# Mutating a minibinder against a bacterial phosphoribosyltransferase domain-containing protein

The target was a phosphoribosyltransferase domain-containing protein from bacteria.

Target sequence: MLFQNRTTAGQALADRLLAYANRSDVLVLGLPRGGVPVAFEVAQALHAPLDVFLVRKLGVPGQEELAMGAIASGGVRVLNYDIIEALHLSEAEIDRVTARQQQELERRERLYRQNLSFPQFRDRTVILVDDGLATGATMRAAVKAIQLQQPAAIVIAVPVASPETQQELATQVDEIVCVETPAPFYSVGSWYAEFPQTTDTQVRELLQQAGTVARNVS

Starting binder: RDFFSGPYSFLLDREEMEVFYRVYLELYKERLRRRGGDPDGFDEEDFEREFEELLERMADRHR

Here is the predicted structure of the unmutated complex.
């Protein structure tokens, strides 16, 4: 166990990111659901806006644990053409899975964002946050989706990651910050004393708190 | 032939790799059947070489 909970892990992570504090170009993005409590602590410490960034895997039909691609906030789709070709997946199959996942992505966008406008990533320093990285598949998809939107820089920040995933992702972004990279790794939850499932309500509340705190008037 | 814990672990996690291997093997056996071969008597070394070549191509594009 390395962290008591996501709050303390986020505070430890934020201490590693203070070079980004008080910069007007910084945007902190939490990967829901578990990444959002961690990202909240980072955004608070850096005095940066907080938002969510949704990614959904496109599972191979009949074998959903194997991803053939992903979709993300902003209408982006990234496909693994090697898997698609190797498994002879048709455009129709890909589009059907895409449509199903797009409906769920849009539902979650409405649930979390309600009255909030979607942020622009162009020319921003984007800090992508999750509660940990085992394979990093979701984070890798998020990076590729954000790269298409021409940010100034992409930073990955997590409390805990496998050493292999940290090393691979480090080649794809401008910086990766991990508080700990234990070996052998096992699972993200192994490193937390308390790791309950983060709820949709908690995500919404944290986003609302971030907006209220940002006004800084008393 | 340790696709599941070896140098390809950054491409697919263990569960994903097991599924990819299994599904690709079934397609390989179907190709053999279409050509008049025996899908249950295939050369495992030939299959695994083909599968590894595919993984190497994926790894090269990932880098």
């Amino acid at each position: 166990m390395l962290f008591q909970n996501r709050t303390t892990a986020g505070q430890a992570l934020a201490d590693r990111l203070l070079a980004y504090a008080n910069r007007s170009d910084v945007l902190v993005l939490g990967l829901p659901r578990g990444g959002v409590p961690v990202a909240f602590e980072v955004a608070q410490a850096l005095h940066a806006p907080l938002d969510v960034f949704l990614v959904r895997k496109l599972g191979v039909p009949g074998q959903e644990e194997l991803a053939m691609g992903a979709i993300a906030s902003g209408g982006v789709r990234v496909l693994n053409y090697d898997i698609i070709e190797a498994l002879h997946l048709s455009e129709a199959e890909i589009d059907r899975v895409t449509a199903r996942q797009q409906q769920e992505l849009e539902r979650r966008e409405r649930l979390y964002r309600q009255n909030l406008s979607f942020p622009q990533f162009r020319d921003r320093t984007v800090i992508l946050v999750d509660d940990g990285l085992a394979t990093g598949a979701t984070m890798r998809a998020a990076v590729k989706a954000i790269q298409l939107q021409q940010p100034a820089a992409i930073v990955i920040a997590v409390p805990v990651a496998s050493p292999e995933t940290q090393q691979e992702l480090a080649t794809q972004v401008d910086e990766i910050v991990c508080v700990e990279t234990p070996a052998p790794f096992y699972s993200v939850g192994s490193w937390y004393a308390e790791f309950p499932q983060t709820t949709d309500t908690q995500v919404r509340e944290l986003l609302q708190q971030a907006g209220t705190v940002a006004r800084n008037v008393s | 032939r340790d696709f599941f814990s070896g140098p390809y672990s950054f491409l697919l996690d263990r569960e994903e790799m097991e599924v990819f291997y299994r599904v690709y093997l079934e397609l390989y056996k179907e190709r053999l059947r279409r050509r008049g071969g025996d899908p249950d008597g295939f050369d495992e070394e030939d299959f695994e070489r083909e599968f590894e070549e595919l993984l190497e191509r994926m790894a090269d594009r990932h880098r």

All structures and binding effects described here were computed, and none should be taken as an experimental measurement.

## 1. Y24->H

Y24, on the binder's first helix, rested against the target's A86. Replacing it with histidine was predicted to be strongly deleterious. No reliable bound arrangement emerged, so the cause is a guess: a smaller, more polar ring may have covered the alanine's methyl group poorly. The starting sequence remained the working design.

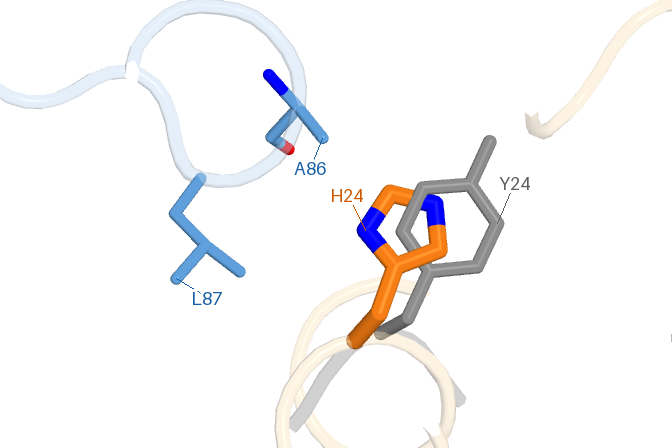
Y24->H near target A86 and L87, with the old side chain gray, the new one orange and target residues blue. Here and below, any dashes link polar atoms that lie close in one sampled model; a bond that most other predictions lack is treated as absent in the text.

## 2. E16->K

E16, also on helix 1, lay against target L66 and hydrogen-bonded to the backbone of target A67. Lysine here was predicted to be severely deleterious, and the binder could not be placed with confidence. A carboxylate can accept a hydrogen bond from a backbone amide and lysine's ammonium group cannot, so an anchor was probably lost.

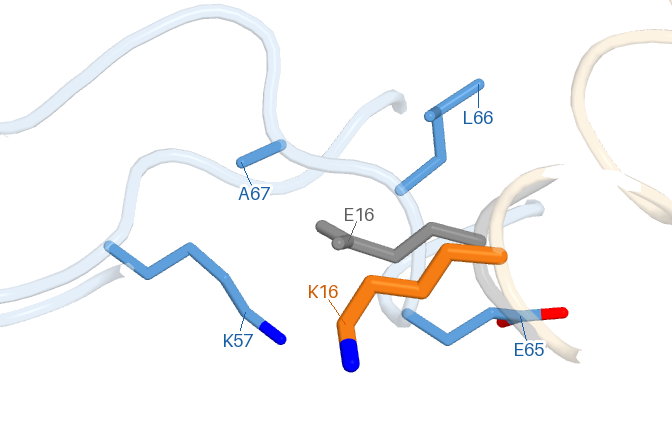
E16->K with target K57, E65, L66 and A67.

## 3. R57->Y

The binder's R57, on helix 2, had no persistent partner on the target. Its mutation to tyrosine was predicted to be highly deleterious. The ring only grazed target E85, but contacts shifted elsewhere. Binder L12 moved from target L66 to I83, while binder F10 and E15 left target E168 and E65, respectively. Salt bridges formed from binder D13 to target R140 and from binder R61 to target E85, apparently without compensating for the rearrangement.

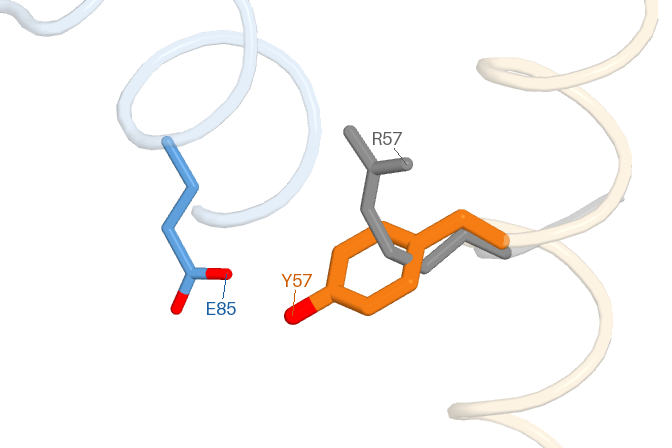
R57->Y near target E85, with the old binder superimposed on the new pose.

## 4. V23->I

V23 on helix 1 sat against target Q63 and L87. Isoleucine was predicted to be neutral, and valine stayed. The larger side chain met the same partners, suggesting that there was room for another carbon but little to gain from it.

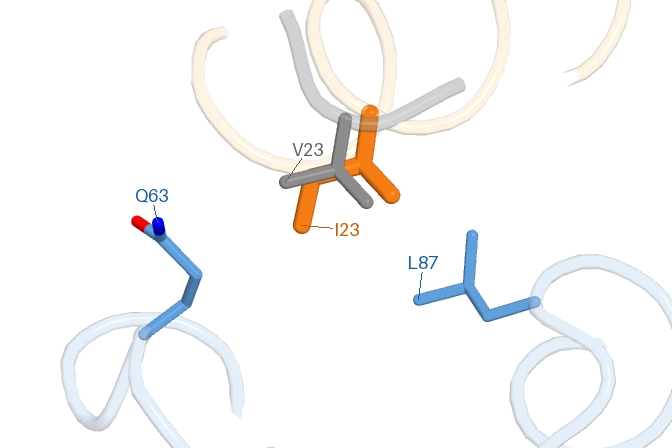
V23->I beside target Q63 and L87.

## 5. L12->F, E15->I and F20->Y

Binder loop residue L12 touched target L66. On helix 1, E15 lay against the like-charged target E65, and F20 nestled among target L66, I83, A86 and L87. Together, the mutations were predicted to be strongly deleterious, leaving no trustworthy model of the complex. Extra bulk and a hydroxyl in that nonpolar patch may have outweighed any relief of charge repulsion, though the effects could not be separated.

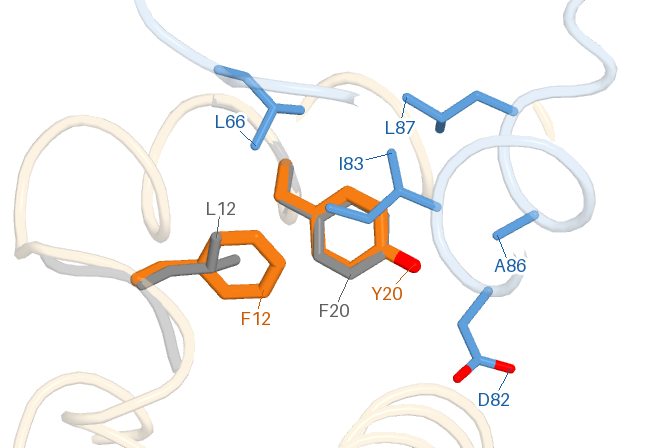
F20->Y and L12->F, overlaid on the earlier pose, with target L66, D82, I83, A86 and L87.

## 6. F20->G

This variant removed the binder's F20 ring from its seat among target L66, I83, A86 and L87. The predicted effect was severely deleterious, and the binding geometry became uncertain. Glycine presumably left the hydrophobic patch uncovered, and its flexibility may also have weakened helix 1.

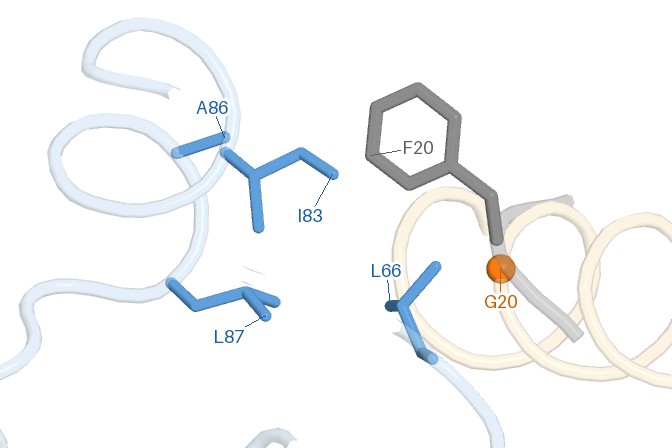
F20->G among target L66, I83, A86 and L87.

## 7. V19->I, L27->R and H62->Y

On helix 1, V19 contacted target Q63 and L66, and L27 contacted target L87 and H88. H62, on helix 2, leaned on target R140 and E168. The combination was predicted to be deleterious. I19 added target E65, and R27 kept leucine's partners while hydrogen-bonding to the L87 backbone. Y62, however, merely brushed target K144. Losing the packing on R140 and E168 could have outweighed the gains, although no mutation was tested alone.

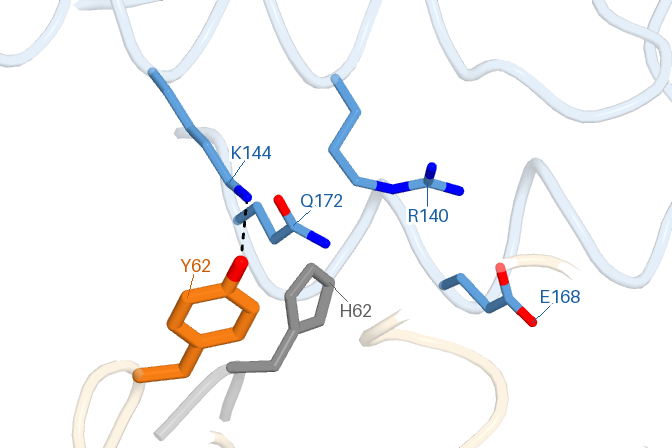
H62->Y with target R140, K144, E168 and Q172.

## 8. E16->Y

Tyrosine took the place of binder E16, which had engaged target L66 and the A67 backbone. It was predicted to be strongly deleterious and gave no dependable pose. As with lysine, the simplest reading was that the site favored glutamate's carboxylate, which a bulky phenol could not mimic.

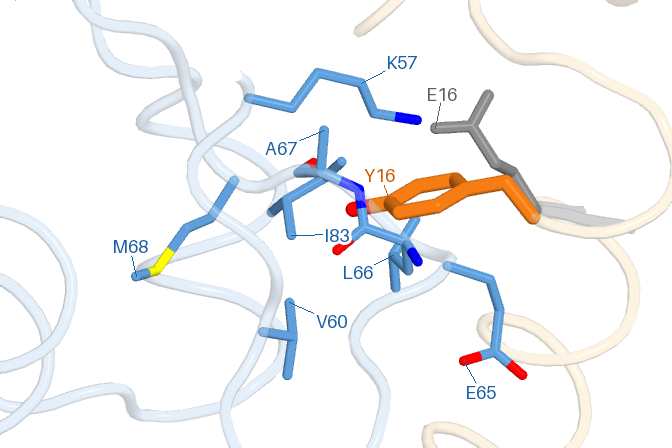
E16->Y, overlaid on the earlier pose, with target residues including K57, E65, L66 and A67.

## 9. D13->N

D13, in the binder's loop, made only glancing contact with target T135. Exchanging its acid for an amide was predicted to be highly deleterious. N13 still skimmed T135, but binder E16 lost its hydrogen bond to target A67, and binder H62 came away from target R140. The negative charge may have helped position the binder, perhaps through attraction to R140.

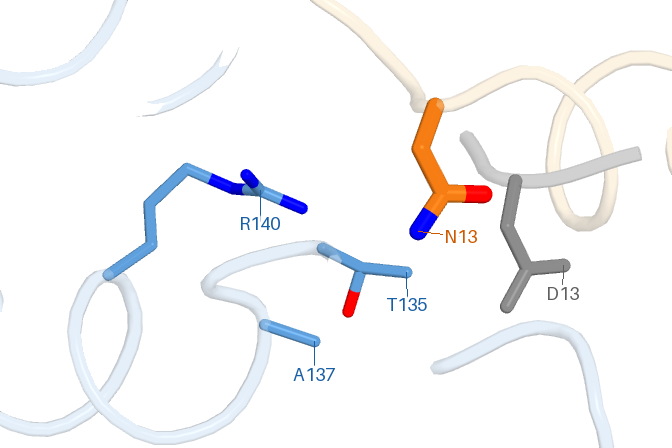
D13->N near target T135, A137 and R140.

## 10. E16->Y, V19->H and R61->Y

Binder E16 had held target L66 and A67, V19 had touched target Q63 and L66, and R61 on helix 2 had formed a salt bridge with target D82. This set was predicted to be severely deleterious, with no credible placement of the binder. E16->Y had done similar damage alone and could account for the result, so little was learned about the other mutations.

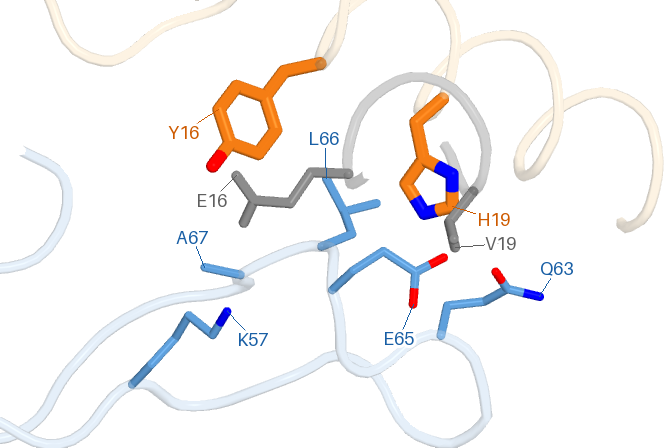
V19->H and E16->Y with target K57, Q63, E65, L66 and A67.

## 11. H62->L

Near the binder's C-terminus, H62 lay against target R140 and E168. Leucine was predicted to be beneficial, and this variant became the working design. L62 retained both partners, and its backbone formed a hydrogen bond to target Q172. Leucine probably fitted the aliphatic stems of those charged side chains well, letting the helix end settle within reach of the glutamine.

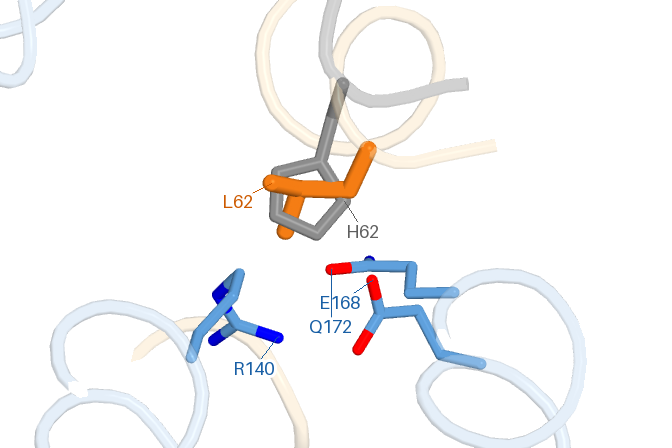
H62->L beside target R140, E168 and Q172.

## 12. P7->K, D13->E and L27->V

In the binder's loop, P7 had no lasting target contact and D13 just reached target T135, while L27 on helix 1 met target L87 and H88. The three mutations were jointly predicted to be beneficial and were carried forward alongside L62.

K7 remained unengaged, but E13 now packed against T135. V27 kept L87 and gave up H88, and binder Y24 gained contact with L87. Glutamate plausibly offered more reach while preserving the charge that asparagine had removed, but the benefit could only be assigned to the group.

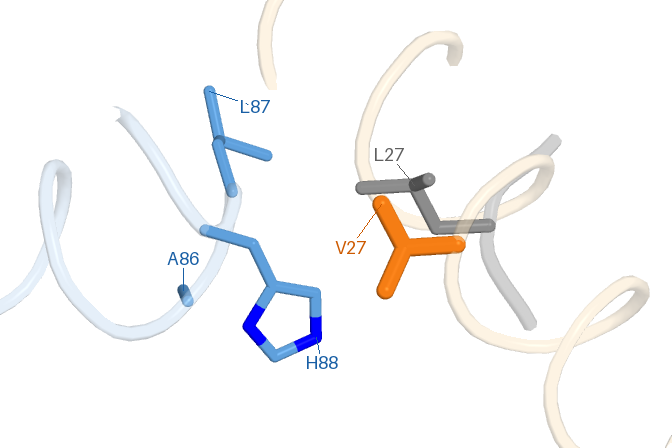
L27->V with target A86, L87 and H88.

## 13. F10->L, V19->L and R61->I

In the new working design, loop residue F10 rested on target E164, V19 touched target Q63 and L66, and R61 paired with target D82. Mutating them together was predicted to be strongly deleterious.

L10 shifted to target E168 and made a backbone hydrogen bond to target R140, while L19 traded Q63 for target E65. I61 scarcely reached D82, which binder L54 now touched, and binder L62 lost E168. The missing salt bridge and disturbed helix end were plausible causes, though neither was isolated.

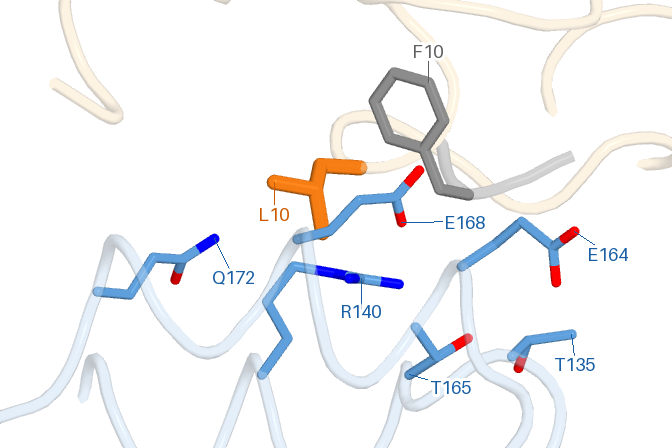
F10->L with target residues including R140, E164 and E168.

## 14. F10->K, V23->T and L62->F

Binder F10 had contacted target E164, and V23 had met target Q63 and L87. Binder L62 had engaged target R140, E168 and Q172. The variant was predicted to be deleterious. K10 only grazed E168, T23 kept just L87, and F62 made faint contact with target K144 and Q172. Packing thinned at every site, so any could have contributed; like tyrosine earlier, phenylalanine may have been too bulky at position 62.

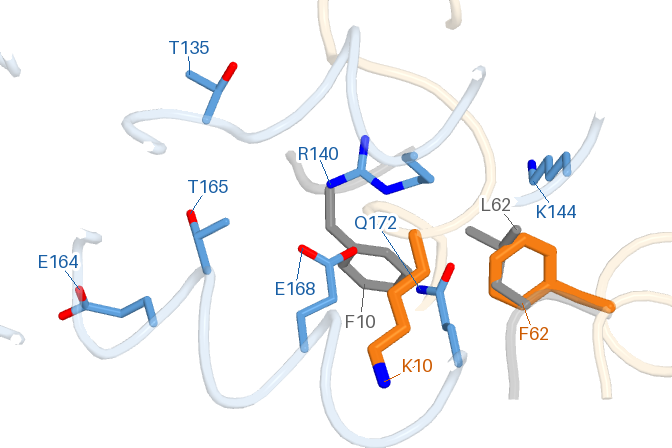
F10->K and L62->F with target residues including R140, K144, E164, E168 and Q172.

## 15. S9->A, V23->T and L54->M

S9 in the binder's loop brushed target T135, V23 sat against target Q63 and L87, and L54 on helix 2 touched target A86. Their joint replacement was predicted to be deleterious. A9 had no stable contact, M54 kept A86, T23 again lost Q63, and binder L62 slipped off target E168. Threonine's hydroxyl may have suited the surroundings of L87 poorly, but V23->T was never tried alone.

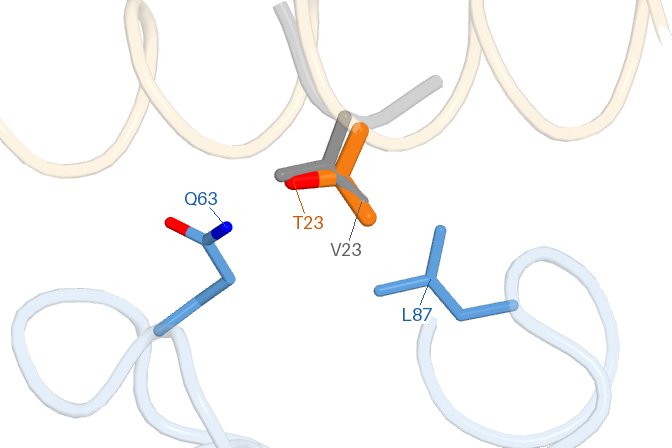
V23->T beside target Q63 and L87.

## 16. V23->L

Leucine replaced binder V23, the neighbor of target Q63 and L87. The change was predicted to be neutral and was not kept. L23 held both partners, and binder V27 picked up target H88. Taken with the isoleucine variant, this suggested that nonpolar character mattered more here than exact shape.

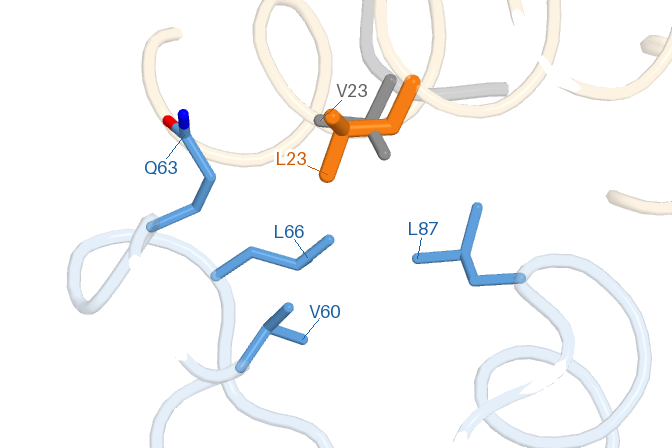
V23->L with target V60, Q63, L66 and L87.

## 17. E16->M, V19->E and R22->P

All these mutations fell on helix 1, where E16 engaged target L66 and A67, V19 touched target Q63 and L66, and R22 hydrogen-bonded to Q63. They were predicted to be severely deleterious, and no convincing complex resulted. Each offered a possible reason: methionine lacked the carboxylate, E19 brought negative charge near target E65, and proline could have distorted the helix.

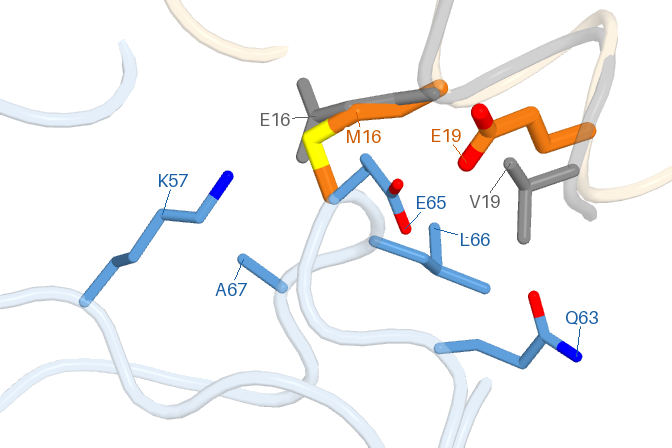
E16->M and V19->E, overlaid on the earlier pose, with target K57, Q63, E65, L66 and A67.

## 18. V19->A

Binder V19, lying against target Q63 and L66, was trimmed to alanine. The predicted effect was neutral, so the working design kept valine. A19 touched target E65 instead, and binder R22 formed a salt bridge with that glutamate, which may have offset the lost packing.

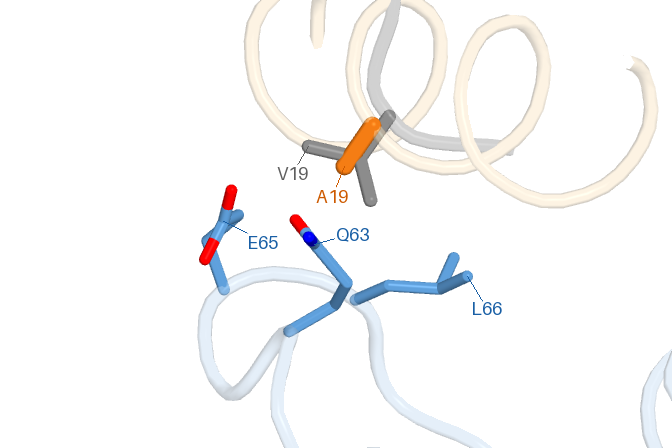
V19->A near target Q63, E65 and L66.

## The resulting design and what the predictions favored

The best design was variant 12, carrying P7->K, D13->E, L27->V and H62->L. Together these were predicted to be strongly beneficial relative to the start, and the interface was modelled with confidence.

Final binder: RDFFSGKYSFLLEREEMEVFYRVYLEVYKERLRRRGGDPDGFDEEDFEREFEELLERMADRLR

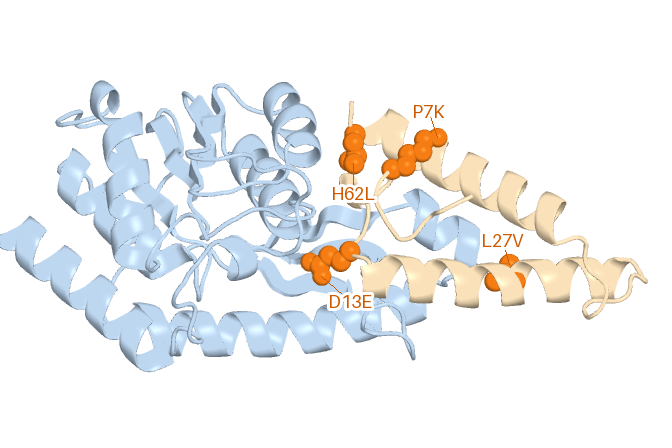
The whole final complex, with the target pale blue, the binder pale orange and side chains that differ from the start as orange spheres.

The predictions favored a binder that covered the target's hydrophobic L66, I83, A86 and L87 with phenylalanine at position 20, surrounded by binder L12, V23, Y24, V27, L54 and M58. Position 23 accepted valine, isoleucine or leucine, and position 19 tolerated alanine.

Around that core, they favored glutamate at binder position 16 for the target's A67 backbone, an acidic residue at 13 near target T135, and leucine at 62 against target R140 and E168. Binder R22 and R61 supplied polar links to target Q63 and D82, respectively, although neither was mutated alone.

The predictions argued against removing the binder's F20 ring, replacing E16, neutralizing position 13 or putting histidine at 24. Threonine at 23 and large aromatics at 62 also looked unfavorable, but only in combinations. Tyrosine at binder position 57 was strongly disfavored too, a reminder that a residue without a steady target contact was not necessarily free to change.